The binder covers a surface formed mainly by two helices of 2-amino-4-hydroxy-6-hydroxymethyldihydropteridine pyrophosphokinase, both rich in alanine, together with the loops beside them. It is a 63-residue minibinder whose starting design meets this surface with its second and third helices. All structures and binding changes described here are computed from predicted interfaces rather than measured.

Target sequence: MQTAFVGLGANLGQAEASVRAAIAALGAVPQTTLIAASRLYRTPAWGREDQPDFINAVAQLRTGLAPLPLLEALLGIEQAFGRERRAGERWGPRTLDLDLLLYADQVIDLPQLQVPHPHLHARAFALLPLSELAPEAIIPGHGTVRRALRAIDTCGLEPIG

Starting binder sequence: RRLGGMTFRELNEEALERYGDDPEGFAEAFLEIVEEAMKSPEFKEEFWREFLRATREWLRRRR

The predicted pose of the binder on its target:
């Protein structure tokens, strides 16, 4: 069993409901237990004034799945919420996005999976909720989550509540 | 029977059929199915298998 952290984001439709449902779905993944989830955070949809704000959260899992089978489960959840990733499209409406942020202390660099997520150390919308669960977790190459969070601006992120 | 006399296959298929294009409705229906699946490891295994199957079939039919 390994500890893994999954980042969740949505900004289309009822994004809060989608994120909450996806967190619950992570607990139903085989060989996997949902240990904790962060608060949900609202963040602005930078660069796209015609889009709703993003809802972001992080889930902590204990899993017997290897990284690629776990990624397959995350993609299955994304697909059920109508998400389809397109090459070259970085902006626009998203129903649900699930990212594997950390998997134990491993560094994984495969075409379909990079762990730690390549920009985790610079993304307030992932670091802030992750810090609620694991502030002392190491981001290989970038120190602790706490240290990475102190180096960036979290202005505009609001917990929902 | 698991939820309202329906199997996980039926539940996953119905949720996608009725709510596949409705994120709020799907999230609501899906949460109920997941709560049932969490009652045992056997339910989780059956739920997950049927969830992936239903999702793949639903996506295939929309093309």
């Amino acid at each position: 069993m390994q500890t893994a952290f999954v980042g969740l984001g949505a900004n289309l439709g009822q994004a809060e409901a989608s994120v909450r449902a996806a967190i619950a779905a992570l607990g139903a993944v085989p060989q996997t237990t949902l240990i904790a989830a962060s608060r949900l955070y609202r963040t602005p949809a930078w660069g796209r004034e015609d889009q709703p704000d993003f809802i972001n959260a992080v889930a902590q899992l204990r899993t017997g799945l290897a990284p690629l089978p776990l990624l397959e489960a995350l993609l299955g959840i994304e697909q059920a919420f109508g998400r389809e990733r397109r090459a070259g499209e970085r902006w626009g409406p998203r129903t649900l996005d699930l990212d594997l942020l950390l998997y134990a202390d491993q560094v994984i660099d495969l075409p379909q999976l990079q762990v730690p997520h390549p920009h985790l150390h610079a993304r307030a919308f992932a670091l802030l909720p992750l810090s609620e669960l694991a502030p002392e977790a190491i981001i290989p190459g970038h120190g602790t989550v706490r240290r990475a969070l102190r180096a960036i601006d979290t202005c505009g992120l609001e917990p929902i509540g | 029977r698991r939820l309202g006399g329906m199997t996980f296959r039926e539940l996953n298929e119905e949720a996608l059929e009725r709510y596949g294009d409705d994120p709020e409705g799907f999230a609501e229906a899906f949460l109920e199915i997941v709560e049932e699946a969490m009652k045992s490891p056997e339910f989780k295994e059956e739920f997950w298998r049927e969830f992936l199957r239903a999702t793949r079939e639903w996506l295939r039919r929309r093309r």

Each design is made from the best one so far, called the incumbent, and is compared with it. Mutations always refer to the binder.

## Design 1: E24W/A27S

The prediction for E24W/A27S is that binding is sharply down. In the incumbent, binder E24 and A27 lie on helix 2, against target Q14 and A17 respectively. The variant cannot be placed reliably on the target, so its contacts are unknown and neither mutation can be singled out. The starting design is kept.

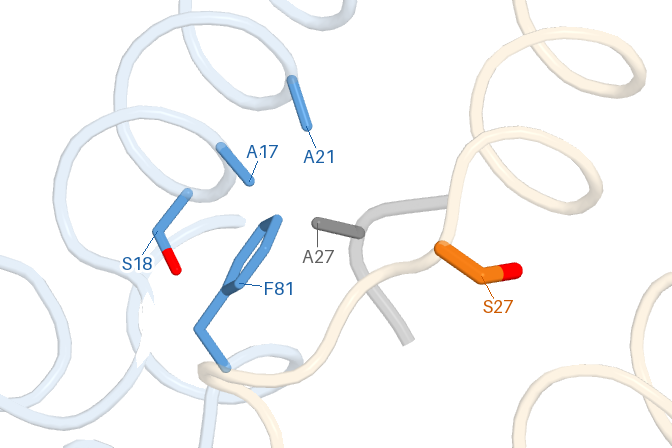
A27S, with the variant overlaid on the incumbent's pose, showing the old side chain in gray, the new one in orange and target A17, S18, A21 and F81 in blue. Dashes in these pictures mark polar contacts in a single prediction; the text follows the consensus of the predictions, so the two can differ.

## Design 2: L52M

L52M is expected to leave the binder far better able to bind the target. On helix 3, binder L52 only grazes target G76, whereas methionine rests against it, and binder W48 gains contact with target A28. Glycine has no side chain, and the longer, flexible methionine plausibly reaches the exposed helix surface more easily than branched leucine. L52M is carried forward.

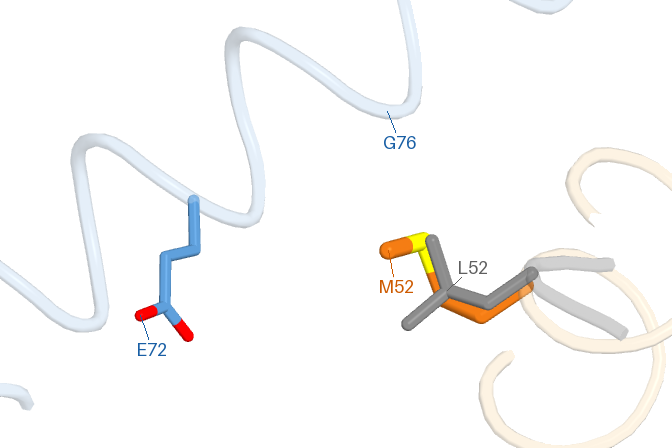
L52M beside target E72 and G76.

## Design 3: A27S/V34I

Introducing A27S/V34I gives a large decline in predicted binding. Binder S27 still meets target A17, and I34, also on helix 2, touches target A25 as well as A24. Binder P23 gains target Q14, but binder F30 and F51 lose target A21 and G76 respectively. A hydroxyl in a nonpolar spot or extra bulk at position 34 could shift the helices. Both mutations are dropped.

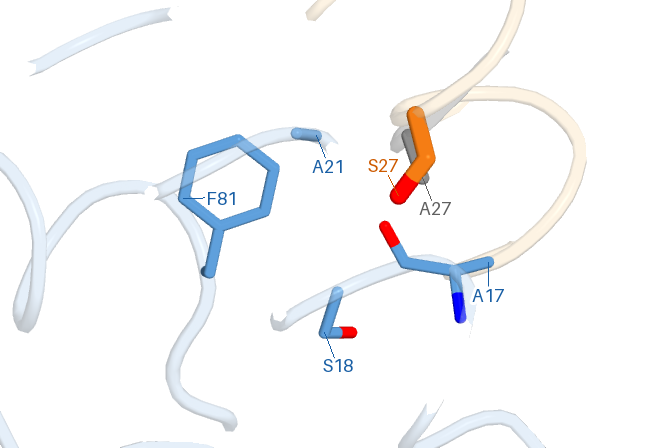
A27S among target A17, S18, A21 and F81.

## Design 4: M52S

According to the prediction, M52S binds the target far worse than the incumbent. Binder M52 lies against target G76, while the serine variant has no dependable placement. Serine is shorter and more polar than either leucine or methionine, which supports the inference that this position needs nonpolar reach. Methionine stays.

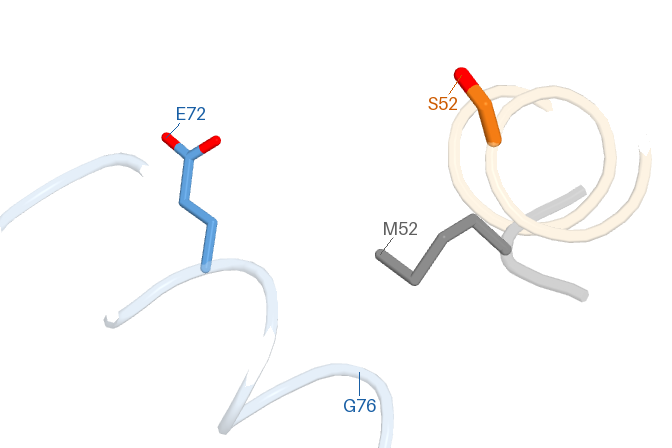
M52S, overlaid on the incumbent's pose, near target E72 and G76.

## Design 5: L31F/K44R

As modelled, L31F/K44R seems to bind much less strongly than the incumbent. Binder L31 on helix 2 covers target A21, and K44 on helix 3 touches target A28 and hydrogen-bonds to the backbone of target G27 and T32. The variant's position is uncertain. A rigid ring or a broad guanidinium group might disturb these fits, but their effects are not separated. Neither is retained.

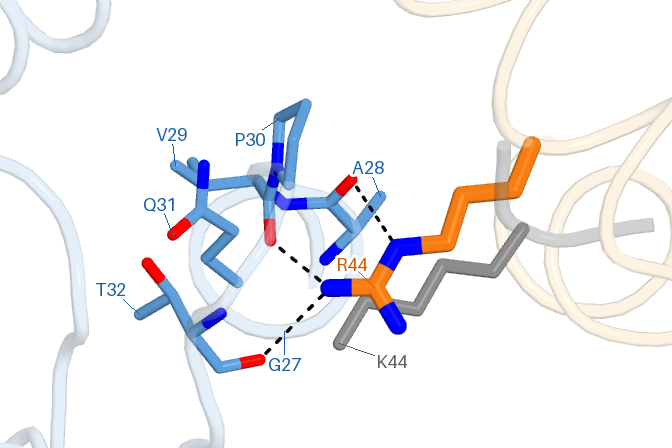
K44R beside the target segment from G27 to T32.

## Design 6: F26E

For F26E, the computed call is that binding falls steeply. The ring of binder F26, on helix 2, sits against target A80 and F81, and no trustworthy arrangement emerges with glutamate in its place. A carboxylate is costly to strip of water and probably suits this nonpolar patch poorly. The incumbent stands.

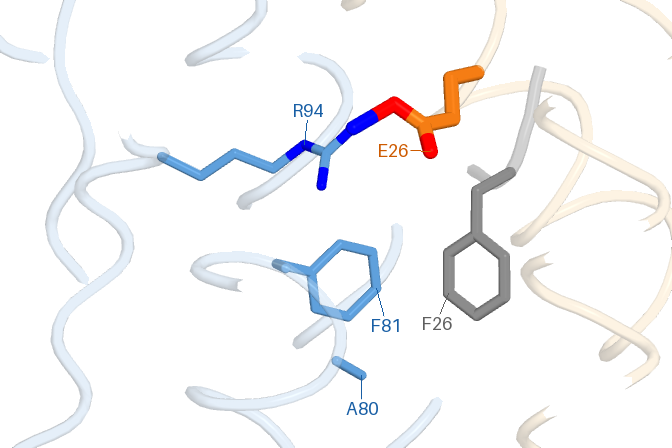
F26E with target A80, F81 and R94.

## Design 7: F26W

F26W is predicted to leave the binder much less able to bind. Tryptophan keeps the contact with target F81 and hydrogen-bonds to the backbone of target A80. However, binder F30 loses target A21, and binder T55 loses target Q79 and A80. The larger ring may push neighbouring parts of the binder away, suggesting that size matters here as well as aromatic character. Phenylalanine is kept.

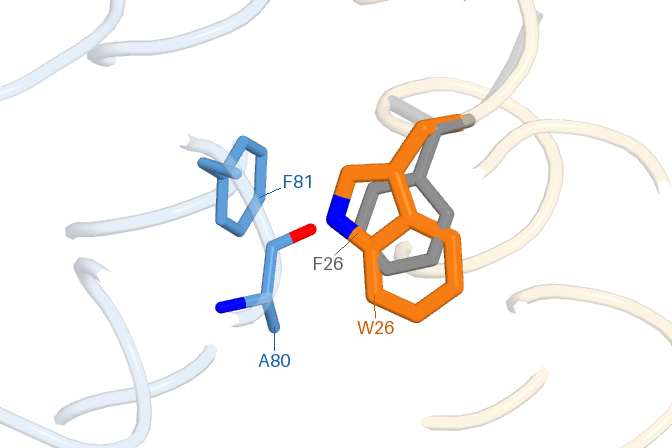
F26W next to target A80 and F81.

## Design 8: F30P/K44N

Introducing F30P/K44N brings a large drop in modelled binding. Binder F30 spans target A21, A25 and F81, bridging both target helices, while binder K44 bonds to the target backbone. The variant yields no reliable complex. Proline removes the ring and may distort helix 2, and asparagine may be too short to replace lysine, so either could be responsible. Both are discarded.

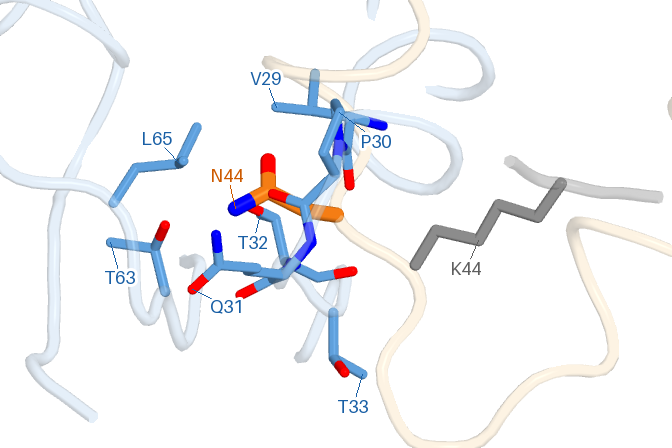
K44N, overlaid on the incumbent's pose, with target residues including V29, P30, Q31 and T32.

## Design 9: L59A

The prediction has L59A binding better than the incumbent. Near the end of helix 3, alanine touches target Q79 just as leucine does. Binder L16 gains contact with target A80, while binder F30 loses target A21. A smaller, helix-favoring side chain may let the binder settle differently, although the contacts offer no clear cause. L59A joins L52M in the incumbent.

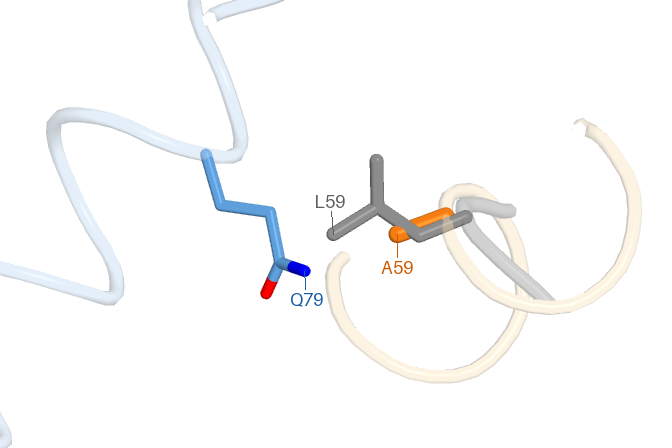
L59A beside target Q79.

## Design 10: F43A/W58R

F43A/W58R appears, by computation, to bind far less strongly than the incumbent. Both positions are on helix 3, where residue 43 has no persistent target contact in either form. Binder W58 brushes target Q79, A80 and G82, and arginine brushes only A80. Removing two aromatic side chains could weaken the binder's own packing, but this pair does not show which matters. Neither mutation is kept.

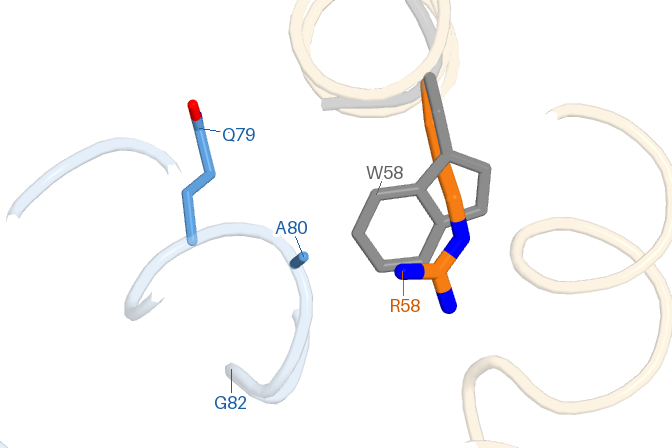
W58R near target Q79, A80 and G82.

## Design 11: L16F

For L16F, predicted binding is essentially flat. At this position on helix 1, leucine and phenylalanine both lie against target A80, and in the variant binder F51 loses target G76. The ring apparently does much the same job as leucine in this background. The incumbent is unchanged.

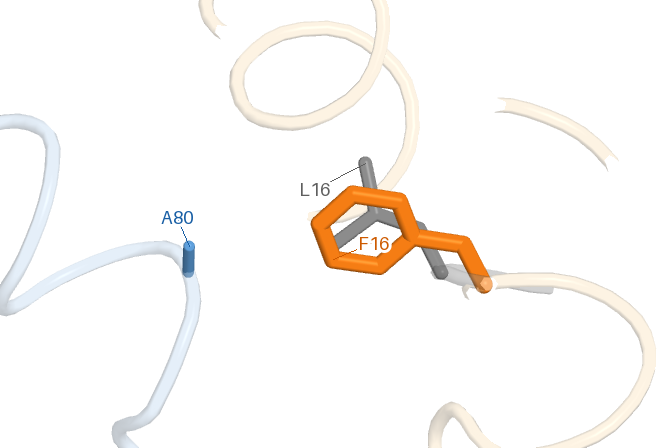
L16F beside target A80.

## Design 12: T7S/V34Y

T7S/V34Y is expected to make the binder better able to bind. Binder V34 touches target A24, whereas tyrosine also reaches target A28 and hydrogen-bonds to the A24 backbone. Binder residue 7, in a loop, has no lasting target contact before or after. Elsewhere, binder L16 loses target A80, and binder F51 loses target G76 and I77. A ring bearing a hydroxyl plausibly suits small alanines and their accessible backbone, but the tyrosine is not tested alone. Both mutations are carried forward.

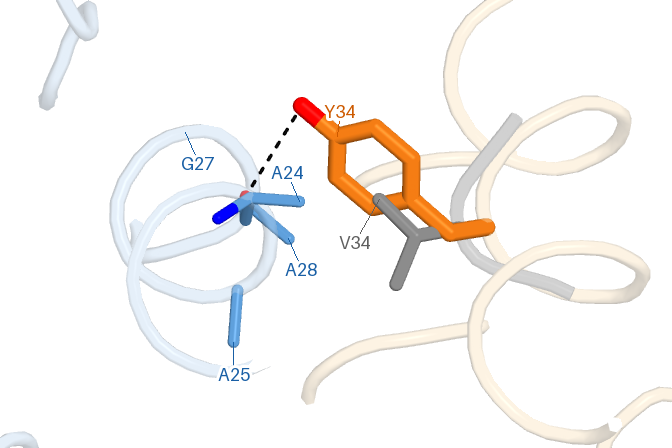
V34Y with target A24, A25, G27 and A28.

## Design 13: R18K/W58R

With R18K/W58R comes a large decline in computed binding. Binder residue 18, on helix 1, makes no consistent target contact as arginine or lysine. Binder W58 skims target Q79, while R58 hydrogen-bonds to the backbone of target A80. That added bond does not account for the decline, and the pair is dropped.

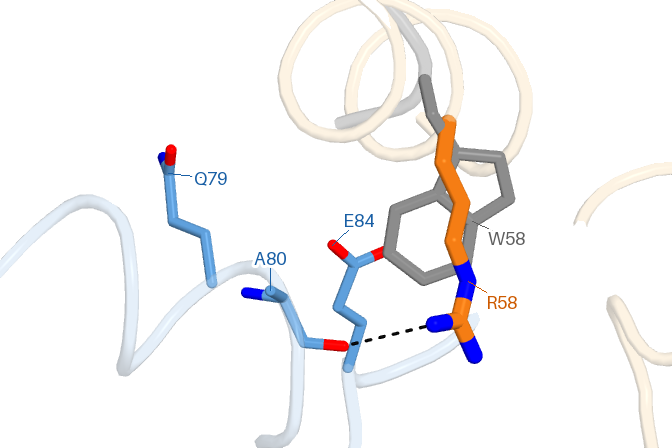
W58R with target Q79, A80 and E84.

## Design 14: W58R

According to the prediction, W58R alone binds far worse than the incumbent. Tryptophan's glancing contact with target Q79 gives way to similarly light contacts with target Q79, A80 and G82. This mutation is therefore sufficient for a large loss, though the contacts say little about why. Tryptophan may support the binder's fold, or another positive charge may be unfavorable beside its arginine-rich C-terminus. W58 stays.

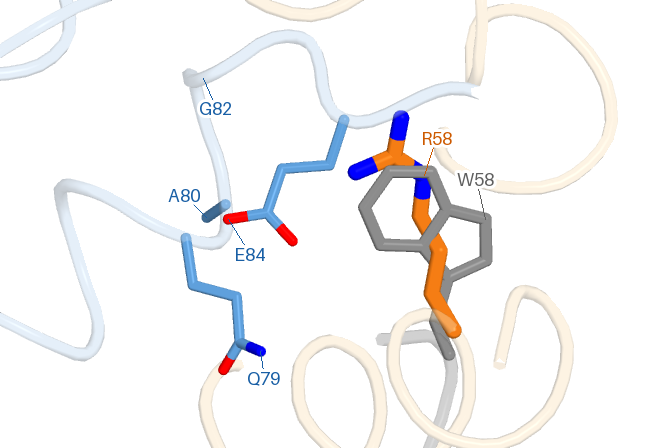
W58R near target Q79, A80, G82 and E84.

## Design 15: M6R/W58R

In the model, M6R/W58R seems to bind much less strongly than the incumbent. Binder loop residue 6 has no stable target contact either way, and residue 58 still only grazes target Q79. Binder P23 and A59 gain target T95 and Q79 respectively, while binder M38 loses target A28. W58R could explain the result by itself, leaving the effect of M6R unresolved. The incumbent stands.

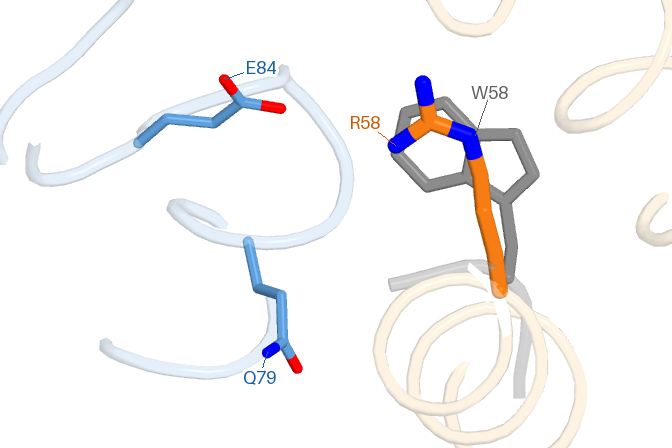
W58R beside target Q79 and E84.

## Design 16: N12L

The computed call for N12L is that binding stays about level. Neither side chain at this helix 1 position engages the target consistently, although binder F51 regains target I77. Lying outside the interface may be why the position tolerates a switch from polar to nonpolar. The mutation is not adopted.

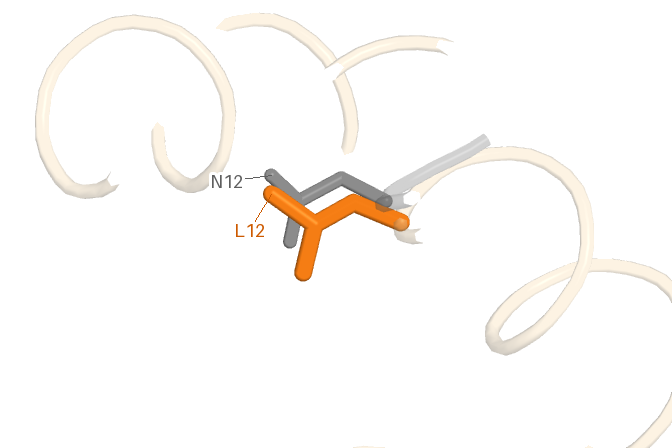
N12L, with no target residue close enough to be drawn.

## Design 17: M6R/L16F

M6R/L16F is predicted to leave the binder better able to bind. Binder L16 no longer has a steady target contact in the incumbent, and phenylalanine restores the one with target A80. Residue 6 remains out of regular contact. The backbone of binder P23 gains a hydrogen bond to target S18, while binder F26 and M38 lose target A80 and A28 respectively, and binder R56 loses a salt bridge to target E72.

L16F is neutral in design 11, where leucine already reaches A80, so the larger ring may help only once a gap has opened. A contribution from M6R cannot be excluded. Both are carried forward.

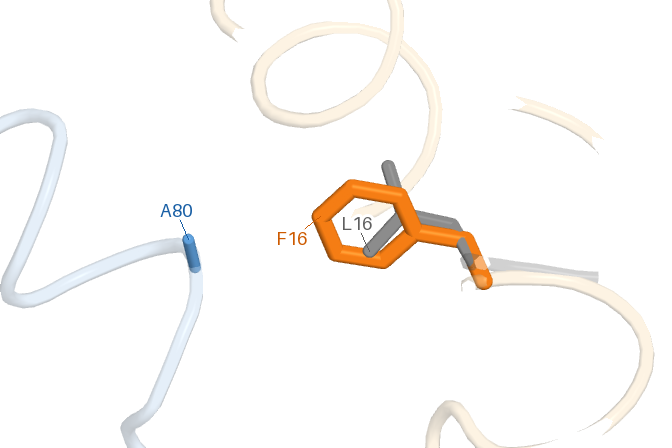
L16F next to target A80.

## Design 18: P23F

Introducing P23F produces a steep decline in predicted binding. Early in helix 2, binder P23 rests against target R83 and hydrogen-bonds through its backbone to target S18. Phenylalanine loses both interactions and meets target Q14 and T95 instead. Compact, rigid proline suits the first turn of a helix and probably seats this end in a way that a bulky aromatic cannot. Proline is kept.

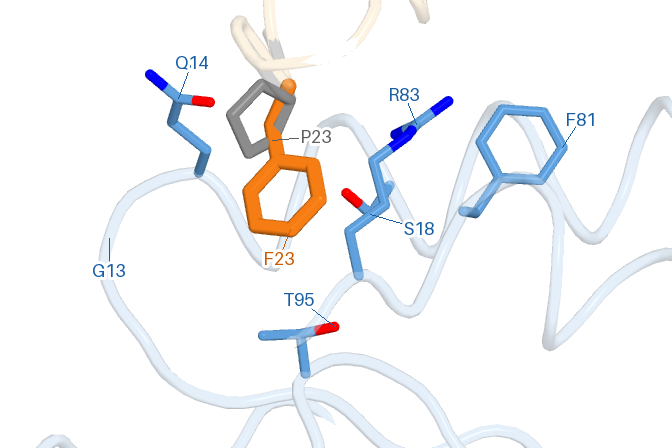
P23F among target residues including Q14, S18, R83 and T95.

## Design 19: A27Y/Y34W

By the prediction, A27Y/Y34W binds far worse than the incumbent. Binder Y27 extends from target A17 to A21, while binder W34 keeps the contact and backbone bond with target A24 but gives up A28. Binder F30 and L31 both lose target A21, and binder P23 loses its bond to target S18. Tyrosine at 27 may crowd its neighbours off the target helix, though its effect is not separated from that of Y34W. Neither is retained.

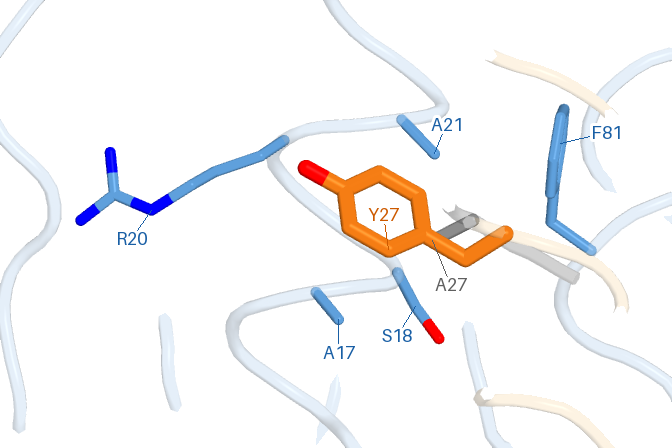
A27Y with target A17, S18, R20, A21 and F81.

## The final design and what the target favors

The best design overall is design 17, which carries M6R/T7S/L16F/V34Y/L52M/L59A. It is predicted to bind far better than the starting design, and its interface is modelled with confidence.

Final binder sequence: RRLGGRSFRELNEEAFERYGDDPEGFAEAFLEIYEEAMKSPEFKEEFWREFMRATREWARRRR

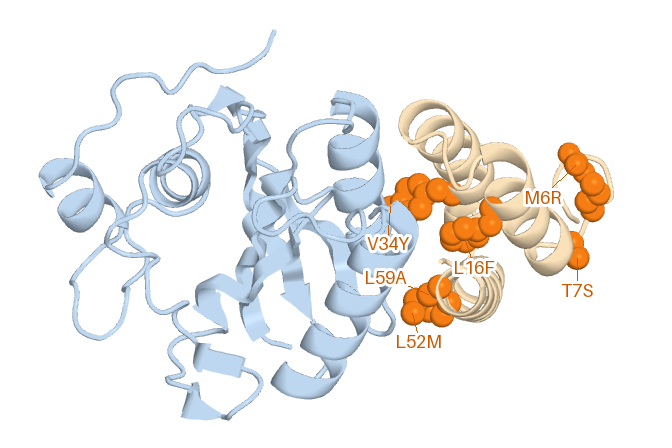
The whole final complex, with the target in pale blue, the binder in pale orange and the side chains that differ from the start as orange spheres.

The predictions favor closely sized nonpolar side chains over the target's alanines and glycines, supported by hydrogen bonds to its backbone. On binder helix 2, this means proline at 23 beside target S18 and R83, and phenylalanine at 26 against target F81. Binder A27, F30 and L31 together cover target A17, A21 and A25, and binder M38 meets target G27. Tyrosine at 34, favored together with T7S, combines packing with a bond to the backbone of target A24.

On helix 3, binder K44 bonds to the backbone of target G27, V29 and T32. Binder F47 meets target A28, binder W48 spans target A28, V29, P30, A73 and I77, and binder F51 and T55 lie against target A80. Most of these roles are read from the modelled structure alone. The gains traced to single mutations come from a long, flexible methionine at 52 over target G76 and a small alanine at 59. On helix 1, phenylalanine at 16 reaches target A80, but it is favored only in the later background and alongside M6R.

The predictions disfavor glutamate or tryptophan at binder position 26, phenylalanine at 23, serine at 52 and arginine at 58, even though the tryptophan there hardly meets the target. Replacing binder A27, F30, L31 or K44 also fares poorly, although only paired mutations test these positions. An added hydrogen bond is not enough by itself, and the predictions favor avoiding bulk that displaces neighbouring side chains from the target helices.